# Reading a minibinder interface on a GreA/GreB elongation factor

The target, a GreA/GreB family elongation factor from Geobacter: MKEPVNGAKHIYITEYDLIRLRDLLVVAREYLSEKGEYLDELDNELEQASIVGPEEIPSDVVTMNSTVVLKALMGEQEFIYSLVFPAEAGVEQNKVSIISPMGTSMIGCRVGDIIEWQDVAGLRRLQIIKVIYQPEAAGDYHL

The starting design, a helical minibinder of 65 residues: SEAEEEFLELGKKFAEAVKKGEDKKKARYYYEEMKKVSKKLDEPFFFSDDFQQVFGAIVKFVKSQ

Predicted structure:
């Protein structure tokens, strides 16, 4: 279920990620025009985002190419995923494309946040418990 | 599905045209054909690794123009 127009989360994003994501969305709209409801959510988040420098983004924010530990809200199961651009997507490598419901729910979230997305099996929720790699924190500004 | 197979086959031809440095018109032809076929694709395929990887190549091509 898509959020109302004013229901998108507020996020921090670097200018570099913002530019790349906007370019990506222009192309994505050409291929998904009749099926783009989830792209609307990402568009709205980017429109409302707080743009910060790569040296100023908090190290616990999920940025592009970040690797994140998530956990189920009930139980003890943990997952490790990287948030990637489409070319790098791969289930076997736990690489989640930004052009997916899960990837869209992850971008800009912080440690402690609960991500929520609609899967074919129903509504999914996981909590971000750690950002184990953030390119900006590592000084990898080209990623 | 037939549309999924067609899309992936076009994607292979597209990638080959871009990699070999062949006529950019050839790469653009496959790009346009993939766009036409994409209108027949279902949402689950759009989230597949196969689609995403081809789509990543398309984005790189568009940005290089």
């Amino acid at each position: 279920m898509k959020e109302p127009v004013n229901g998108a989360k507020h996020i921090y994003i670097t200018e570099y990620d913002l530019i790349r994501l906007r370019d990506l969305l222009v192309v994505a709209r050409e291929y998904l025009s009749e099926k783009g409801e989830y792209l609307d959510e990402l568009d709205n988040e980017l429109e409302q985002a707080s743009i910060v420098g790569p040296e100023e983004i908090p190290s616990d924010v999920v940025t592009m190419n970040s690797t994140v530990v998530l956990k189920a809200l009930m139980g003890e199961q943990e997952f490790i995923y990287s948030l990637v651009f489409p070319a790098e997507a791969g289930v076997e490598q736990n690489k989640v494309s930004i052009i997916s419901p899960m990837g869209t729910s992850m971008i800009g979230c912080r440690v402690g946040d609960i991500i929520e997305w609609q899967d074919v099996a129903g509504l999914r929720r996981l909590q971000i418990i750690k950002v184990i790699y953030q390119p900006e924190a590592a000084g990898d500004y080209h990623l | 599905s037939e549309a999924e197979e067609e899309f992936l086959e076009l994607g292979k031809k597209f990638a080959e045209a871009v990699k070999k440095g062949e006529d950019k018109k050839k790469a653009r032809y496959y790009y346009e054909e993939m766009k036409k076929v994409s209108k027949k694709l279902d949402e689950p395929f759009f989230f597949s690794d196969d689609f995403q990887q081809v789509f990543g190549a398309i984005v790189k091509f568009v940005k290089s123009q």

The site included a helical stretch of the target bearing D23, L24, V27, A28, E30, Y31 and L32, followed by loop residue K35. A second region comprised P86, the A89–V91 loop, strand residue S97 and I99–P101. The binder's helix 2 lay against target E30 and Y31, helix 3 reached target K35 and P101, and helix 4 spanned both regions. Both chains began with a Y31 and a K35, so the chain matters whenever these appear.

All structures here were computed, and every change in binding is a prediction rather than a measurement. Each candidate was made from the best design so far, the current lead, and compared with it.

## Around target Y31 and L32

The opening candidate combined F7Y and F46L. Binder F7, in helix 1, had rested on target Y31, and F46, in helix 3, on target L32 and K35. Taken together, the mutations appeared to disfavor predicted binding strongly. No reliable pose emerged, so neither the added hydroxyl nor the lost ring could be singled out as the cause.

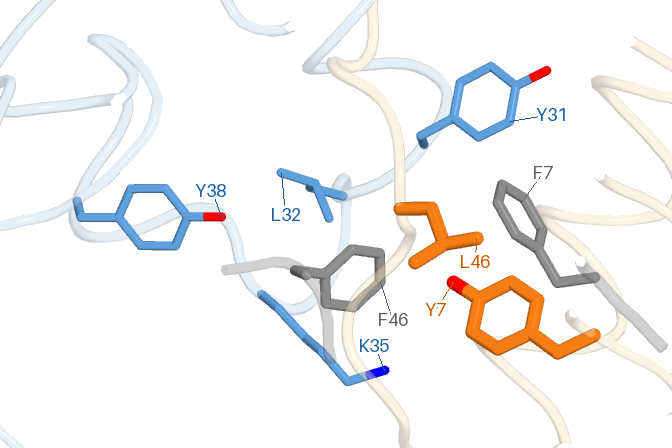
F7Y and F46L near target Y31, L32, K35 and Y38, with the variant overlaid on the earlier pose (old side chains gray, new ones orange, target residues blue). Dashes in these pictures mark polar contacts in a single prediction; only those that persist from model to model count as bonds in the text.

Y31K changed a helix 2 tyrosine that hydrogen-bonded to target E30 and met target Y31 through both packing and a backbone hydrogen bond. With Y31K, the models suggested, the binder might well bind the target more avidly, and this became the current lead. The lysine kept only the backbone bond, and binder F7 lost touch with target Y31. The contacts therefore did not explain the gain. A positive charge near target E30 may have helped, although no steady salt bridge formed.

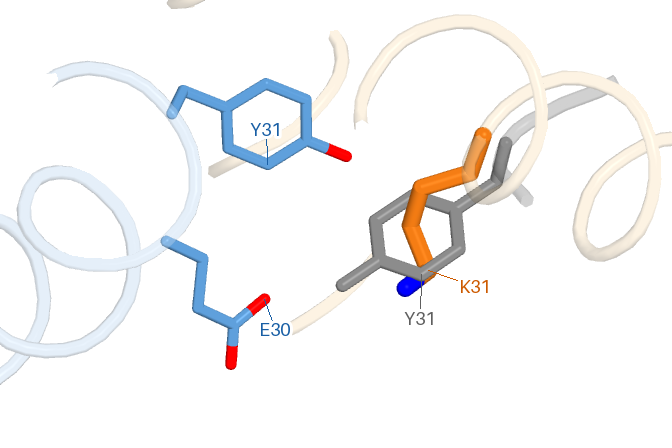
Binder Y31K beside target E30 and Y31.

## Along helix 4

Q52V replaced a binder glutamine that lay against target P86, A89 and S97 and hydrogen-bonded to S97 and the backbone of I99. Variant Q52V behaved in the prediction as a severely compromised binder. Valine held no lasting contact, and the pose shifted, rearranging the contacts at target E30 and Y31. Glutamine carries a hydrogen-bonding amide on a flexible arm, and valine probably lacked both the reach and the polarity to anchor this region.

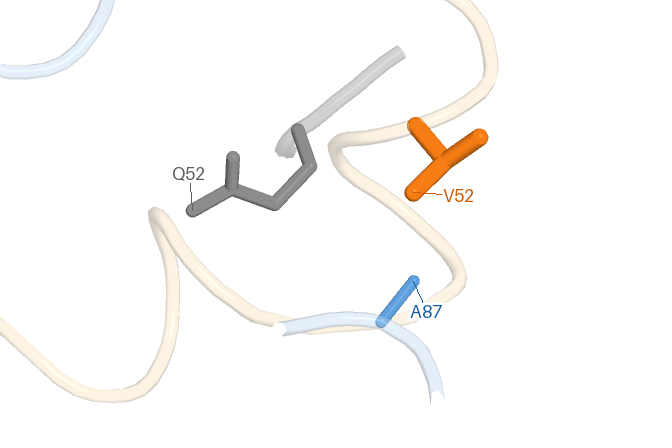
Q52V near target A87, with the old binder overlaid on the new pose.

K63E reversed a charge near the end of helix 4, where the lysine only grazed target R20 and D23. The K63E variant showed essentially unchanged predicted binding and was not retained. Glutamate made no persistent contact, suggesting that the lysine had contributed little at this edge of the site.

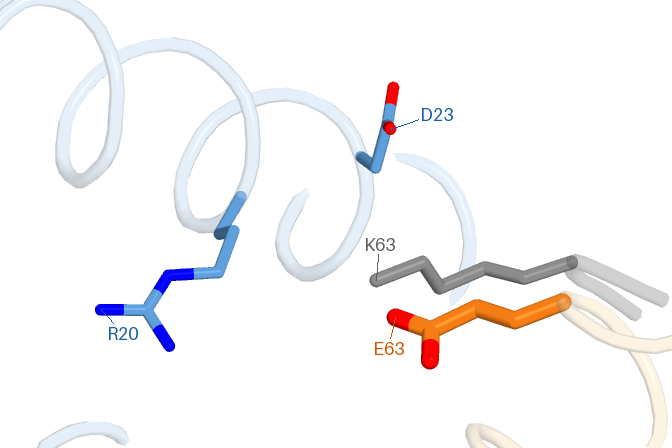
Binder K63E near target R20 and D23.

## Helix 2 and the hydrophobic surface

K31Y restored the binder's original tyrosine and came paired with K63N. K31 had made a backbone hydrogen bond to target Y31, while K63 had skimmed target R20 and D23. Jointly, the mutations appeared to disfavor binding in the model. The tyrosine regained its former contacts, binder F7 and M34 settled against target Y31, and N63 only brushed D23. Binder Q52 also lost its bond to the backbone of target I99. The result agreed with the earlier preference for lysine at 31, though N63 could have contributed.

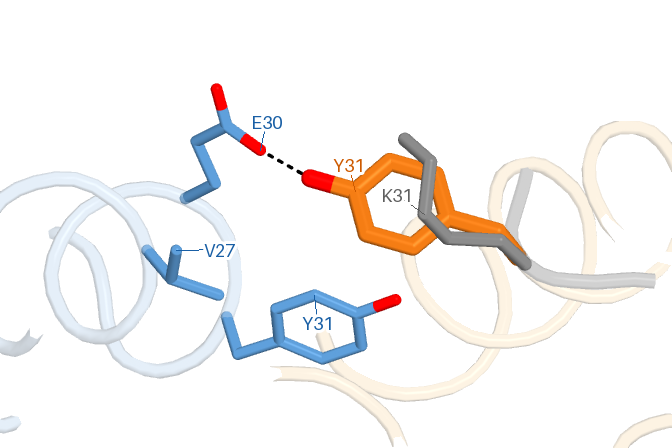
Binder K31Y with target V27, E30 and Y31.

K39A shortened a helix 2 lysine that hydrogen-bonded to the backbone of target E30. With K39A, the binder was predicted to bind the target less avidly. Alanine made a backbone hydrogen bond to target K35 instead, and binder Q52 again traded its bond to target I99 for packing. A long donor side chain may have been useful here, since carbonyls near a helix end often lack hydrogen-bond partners.

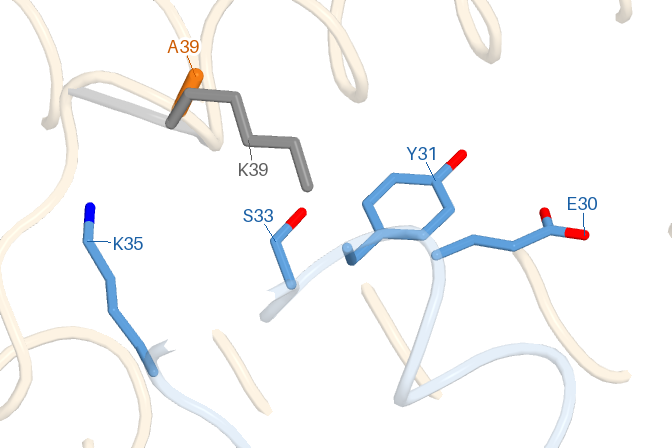
Binder K39A near target E30, Y31, S33 and K35.

The next candidate joined K31I to F51A. Binder K31 had supplied the backbone bond to target Y31, and F51, in helix 4, had leaned on target L32. This variant behaved as a much poorer binder in the calculation. I31 scarcely reached target Y31, A51 had no stable partner, and binder S38 and K39 lost their bonds to the target backbone. Removing the large ring plausibly left a gap beside L32, but the two effects could not be separated.

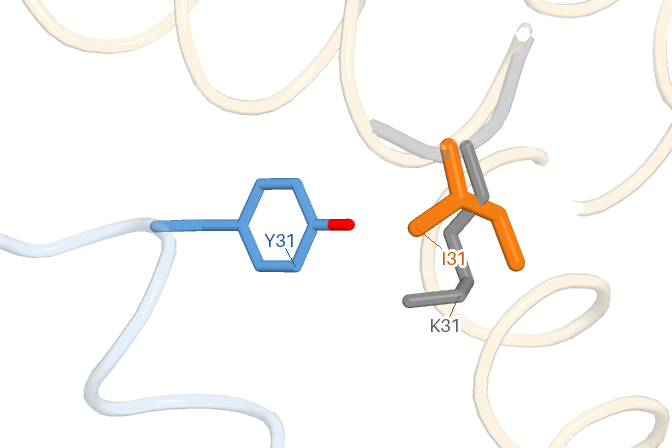
Binder K31I beside target Y31.

F51V and F55D altered two aromatic residues on helix 4. F51 had contacted target L32, and F55 had covered target L24, V27, A28, Y31 and P86. The double variant showed far poorer predicted binding and could not be placed with confidence. Burying aspartate against nonpolar side chains strips away its water without compensation, a likely cost here, although the smaller residue at 51 may also have mattered.

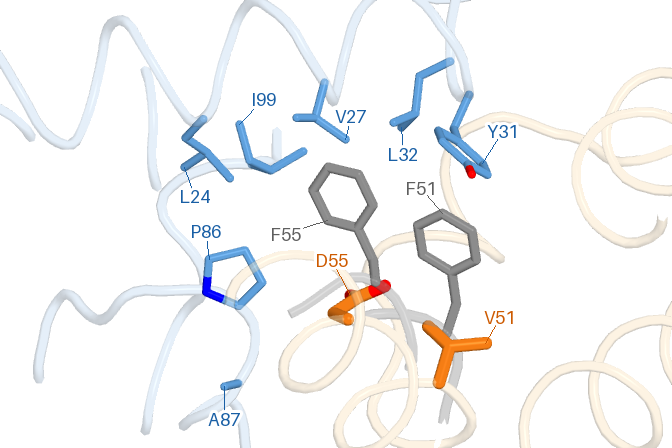
F51V and F55D near target L24, V27, Y31, L32, P86, A87 and I99, with the variant overlaid on the earlier pose.

K31V returned to the binder lysine whose backbone bonded to target Y31. Taken on its own, K31V appeared to disfavor predicted binding. The backbone bond survived, and binder K63 even gained a salt bridge to target D23, so the contacts offered no clear explanation. Neither valine nor tyrosine had matched lysine, perhaps because its charge and flexibility suited the neighborhood of target E30.

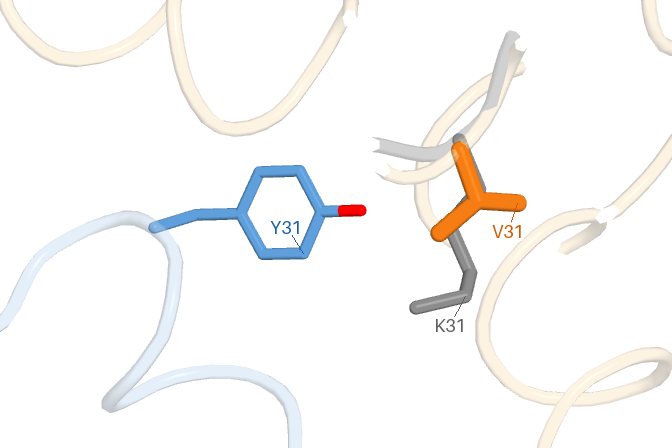
Binder K31V beside target Y31.

K39R exchanged one basic residue for another where the binder hydrogen-bonded to the backbone of target E30. With K39R, the modelled binder might well bind much as before, and the current lead kept its lysine. Arginine preserved that bond and added a backbone bond to target K35. Set beside alanine, it supported the inference that a long, positively charged donor suited position 39.

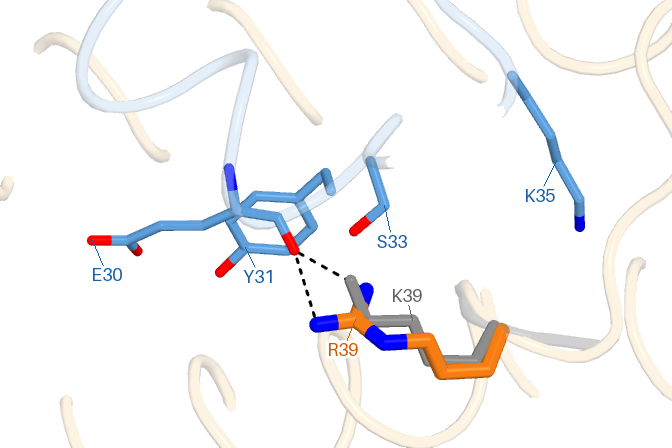
Binder K39R near target E30, Y31, S33 and K35.

## The A89–V91 loop and the supporting helices

D49Y and Q52I changed two polar residues on helix 4. D49 had nestled against target G90 and V91, hydrogen-bonding to the V91 backbone, while Q52 had bonded to target S97 and I99. The variant behaved computationally as a badly compromised binder, with no dependable pose. Isoleucine, like valine earlier, could not reproduce the amide's hydrogen bonds, which may have been enough to explain the loss. The tyrosine's own effect remained unknown.

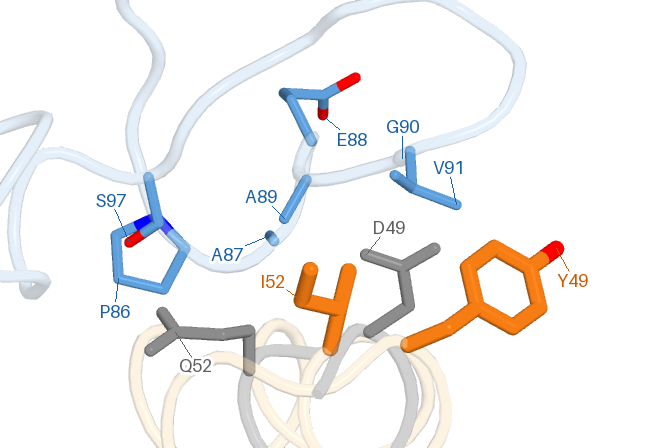
D49Y and Q52I near target P86 through V91 and S97, with the variant overlaid on the earlier pose.

M34P fell within binder helix 2, at a methionine in only glancing contact with target Y31. The M34P variant showed much poorer computed binding. Proline touched Y31 just as lightly, which pointed toward the binder's own structure as the cause. Lacking a backbone NH, proline probably strained the helix that presented K31, K35, S38 and K39.

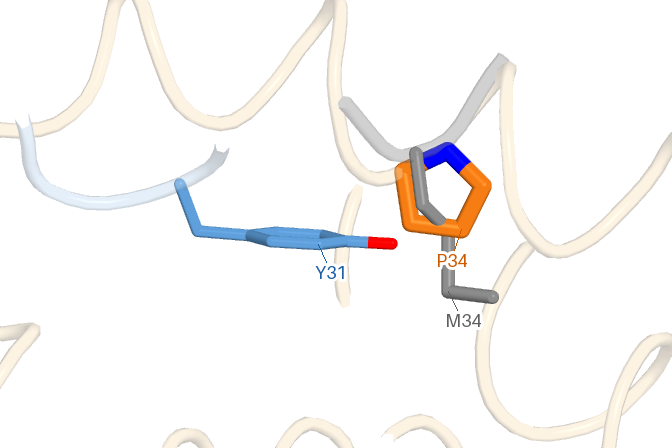
Binder M34P near target Y31.

L41P was tested with D49S. In the current lead, loop residue L41 had no regular target partner, whereas D49 engaged target G90 and V91. In combination, the mutations appeared to disfavor modelled binding sharply. P41 remained away from the target, and S49 only grazed A89 and G90. The pose moved, bringing binder F14 onto target V27, E30 and Y31 while binder K31 and K35 lost their contacts there. Proline may have reshaped the loop, serine may have loosened the hold on V91, or both.

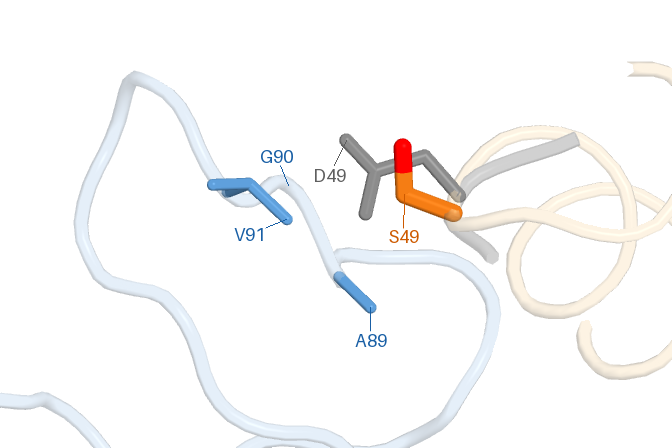
Binder D49S near target A89, G90 and V91.

Another candidate paired D49S with E43W. Binder E43, in helix 3, had only brushed target K35, and D49 had held the G90–V91 segment. With this pair, the binder was expected to bind the target less avidly. W43 reached target P101 and V120, and S49 kept the V91 backbone bond but lost the packing. The added hydrophobic contact thus brought no net benefit. The milder decline hinted that proline had contributed to the previous loss, though neither candidate isolated D49S.

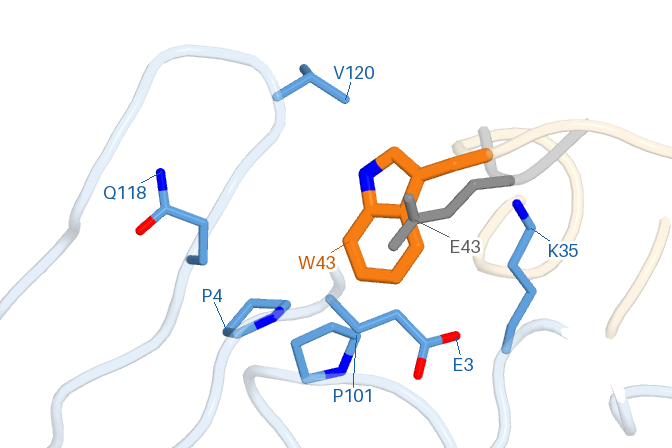
Binder E43W near target E3, P4, K35, P101, Q118 and V120.

## The nonpolar faces of helices 3 and 4

F51M replaced the binder ring that rested on target L32. Variant F51M behaved as a greatly compromised binder in the prediction. Methionine found no steady contact, binder F46 left target K35, and binder Q53 moved its hydrogen bond from the backbone of target A89 to that of A87. A new salt bridge between binder K31 and target E30 did not compensate. Since even a sizable nonpolar substitute fared poorly, the rigid ring probably mattered for its shape, perhaps also bracing the binder's helices.

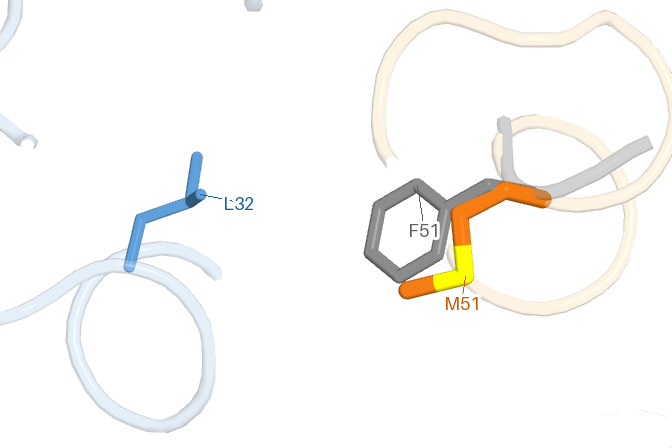
Binder F51M near target L32.

F47L came with K63R. Binder F47, in helix 3, had lain against target Y38, S100 and P101, and K63 had hovered near target R20 and D23. This variant showed better predicted binding and became the current lead, carrying both mutations alongside Y31K. Leucine kept S100 and P101 but gave up Y38, while arginine packed against D23 and formed a salt bridge. Its broad guanidinium group may have secured a pairing that lysine made only inconsistently, but the credit could not be divided between the mutations.

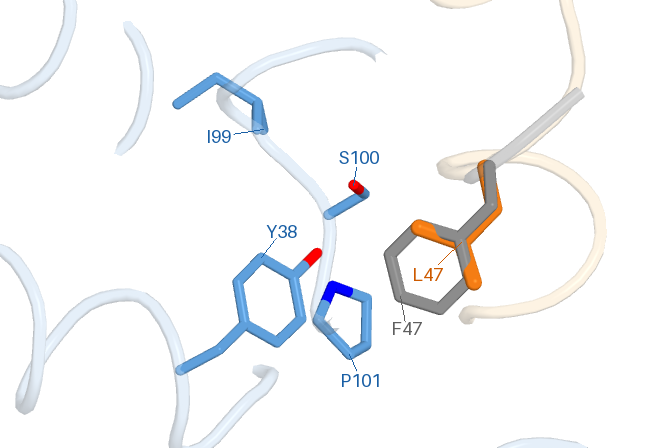
Binder F47L with target Y38, I99, S100 and P101.

F46V and F55L reduced the size of two binder residues. F46 now rested on target L32, and F55 on target L24, V27, A28, Y31 and P86. Taken together, the mutations appeared to favor predicted binding, and both entered the current lead. V46 lay against target K35, while L55 touched A28, P86 and, newly, I99. Unlike aspartate, leucine kept position 55 nonpolar, and it may have fitted more comfortably between the two regions of the site. Neither mutation was tested alone.

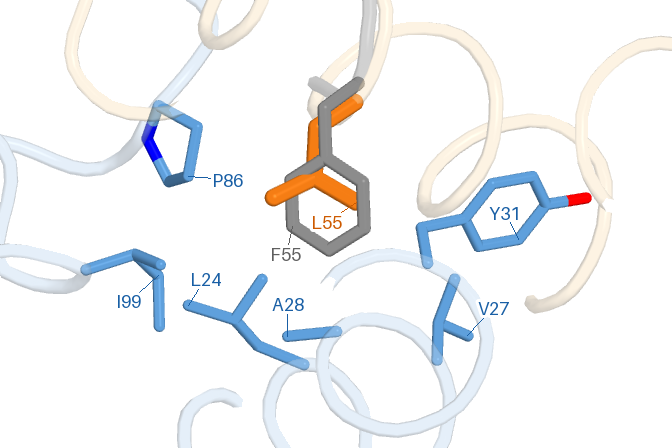
Binder F55L among target L24, V27, A28, Y31, P86 and I99.

## What the target asked of a binder

That candidate was the best overall. It carried Y31K, F46V, F47L, F55L and K63R, had a confidently modelled interface, and was predicted to bind far better than the starting design.

The final sequence: SEAEEEFLELGKKFAEAVKKGEDKKKARYYKEEMKKVSKKLDEPFVLSDDFQQVLGAIVKFVRSQ

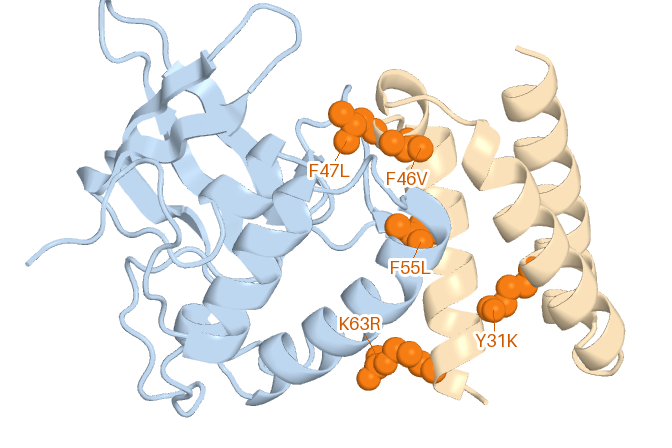
The final complex, with the target pale blue, the binder pale orange and the side chains that differ from the start shown as orange spheres.

The predictions favored an interface carried largely by binder helix 4. Single mutations argued most strongly for an aromatic F51 against target L32 and a hydrogen-bonding Q52 reaching target S97 and the I99 backbone. Binder D49 held the target's G90–V91 loop, while nonpolar L55, I58, V59 and V62 covered the surface formed by target L24, V27, A28, Y31, P86 and I99.

Around this center, the models preferred lysine at binder position 31 and a long basic residue at 39, although the K39 bond was not among the final steady contacts. Aliphatic residues at 46, 47 and 55 and an arginine at 63 facing target D23 were favored too, but only as parts of paired changes.

The predictions discouraged proline within helix 2, nonpolar replacements for Q52 and loss of the F51 ring. Less certainly, they argued against a charge at 55, proline at 41 and replacing D49. Extra contacts alone were a poor guide: the favored designs often used smaller side chains while preserving the hydrogen bonds and packing that appeared to hold the pose.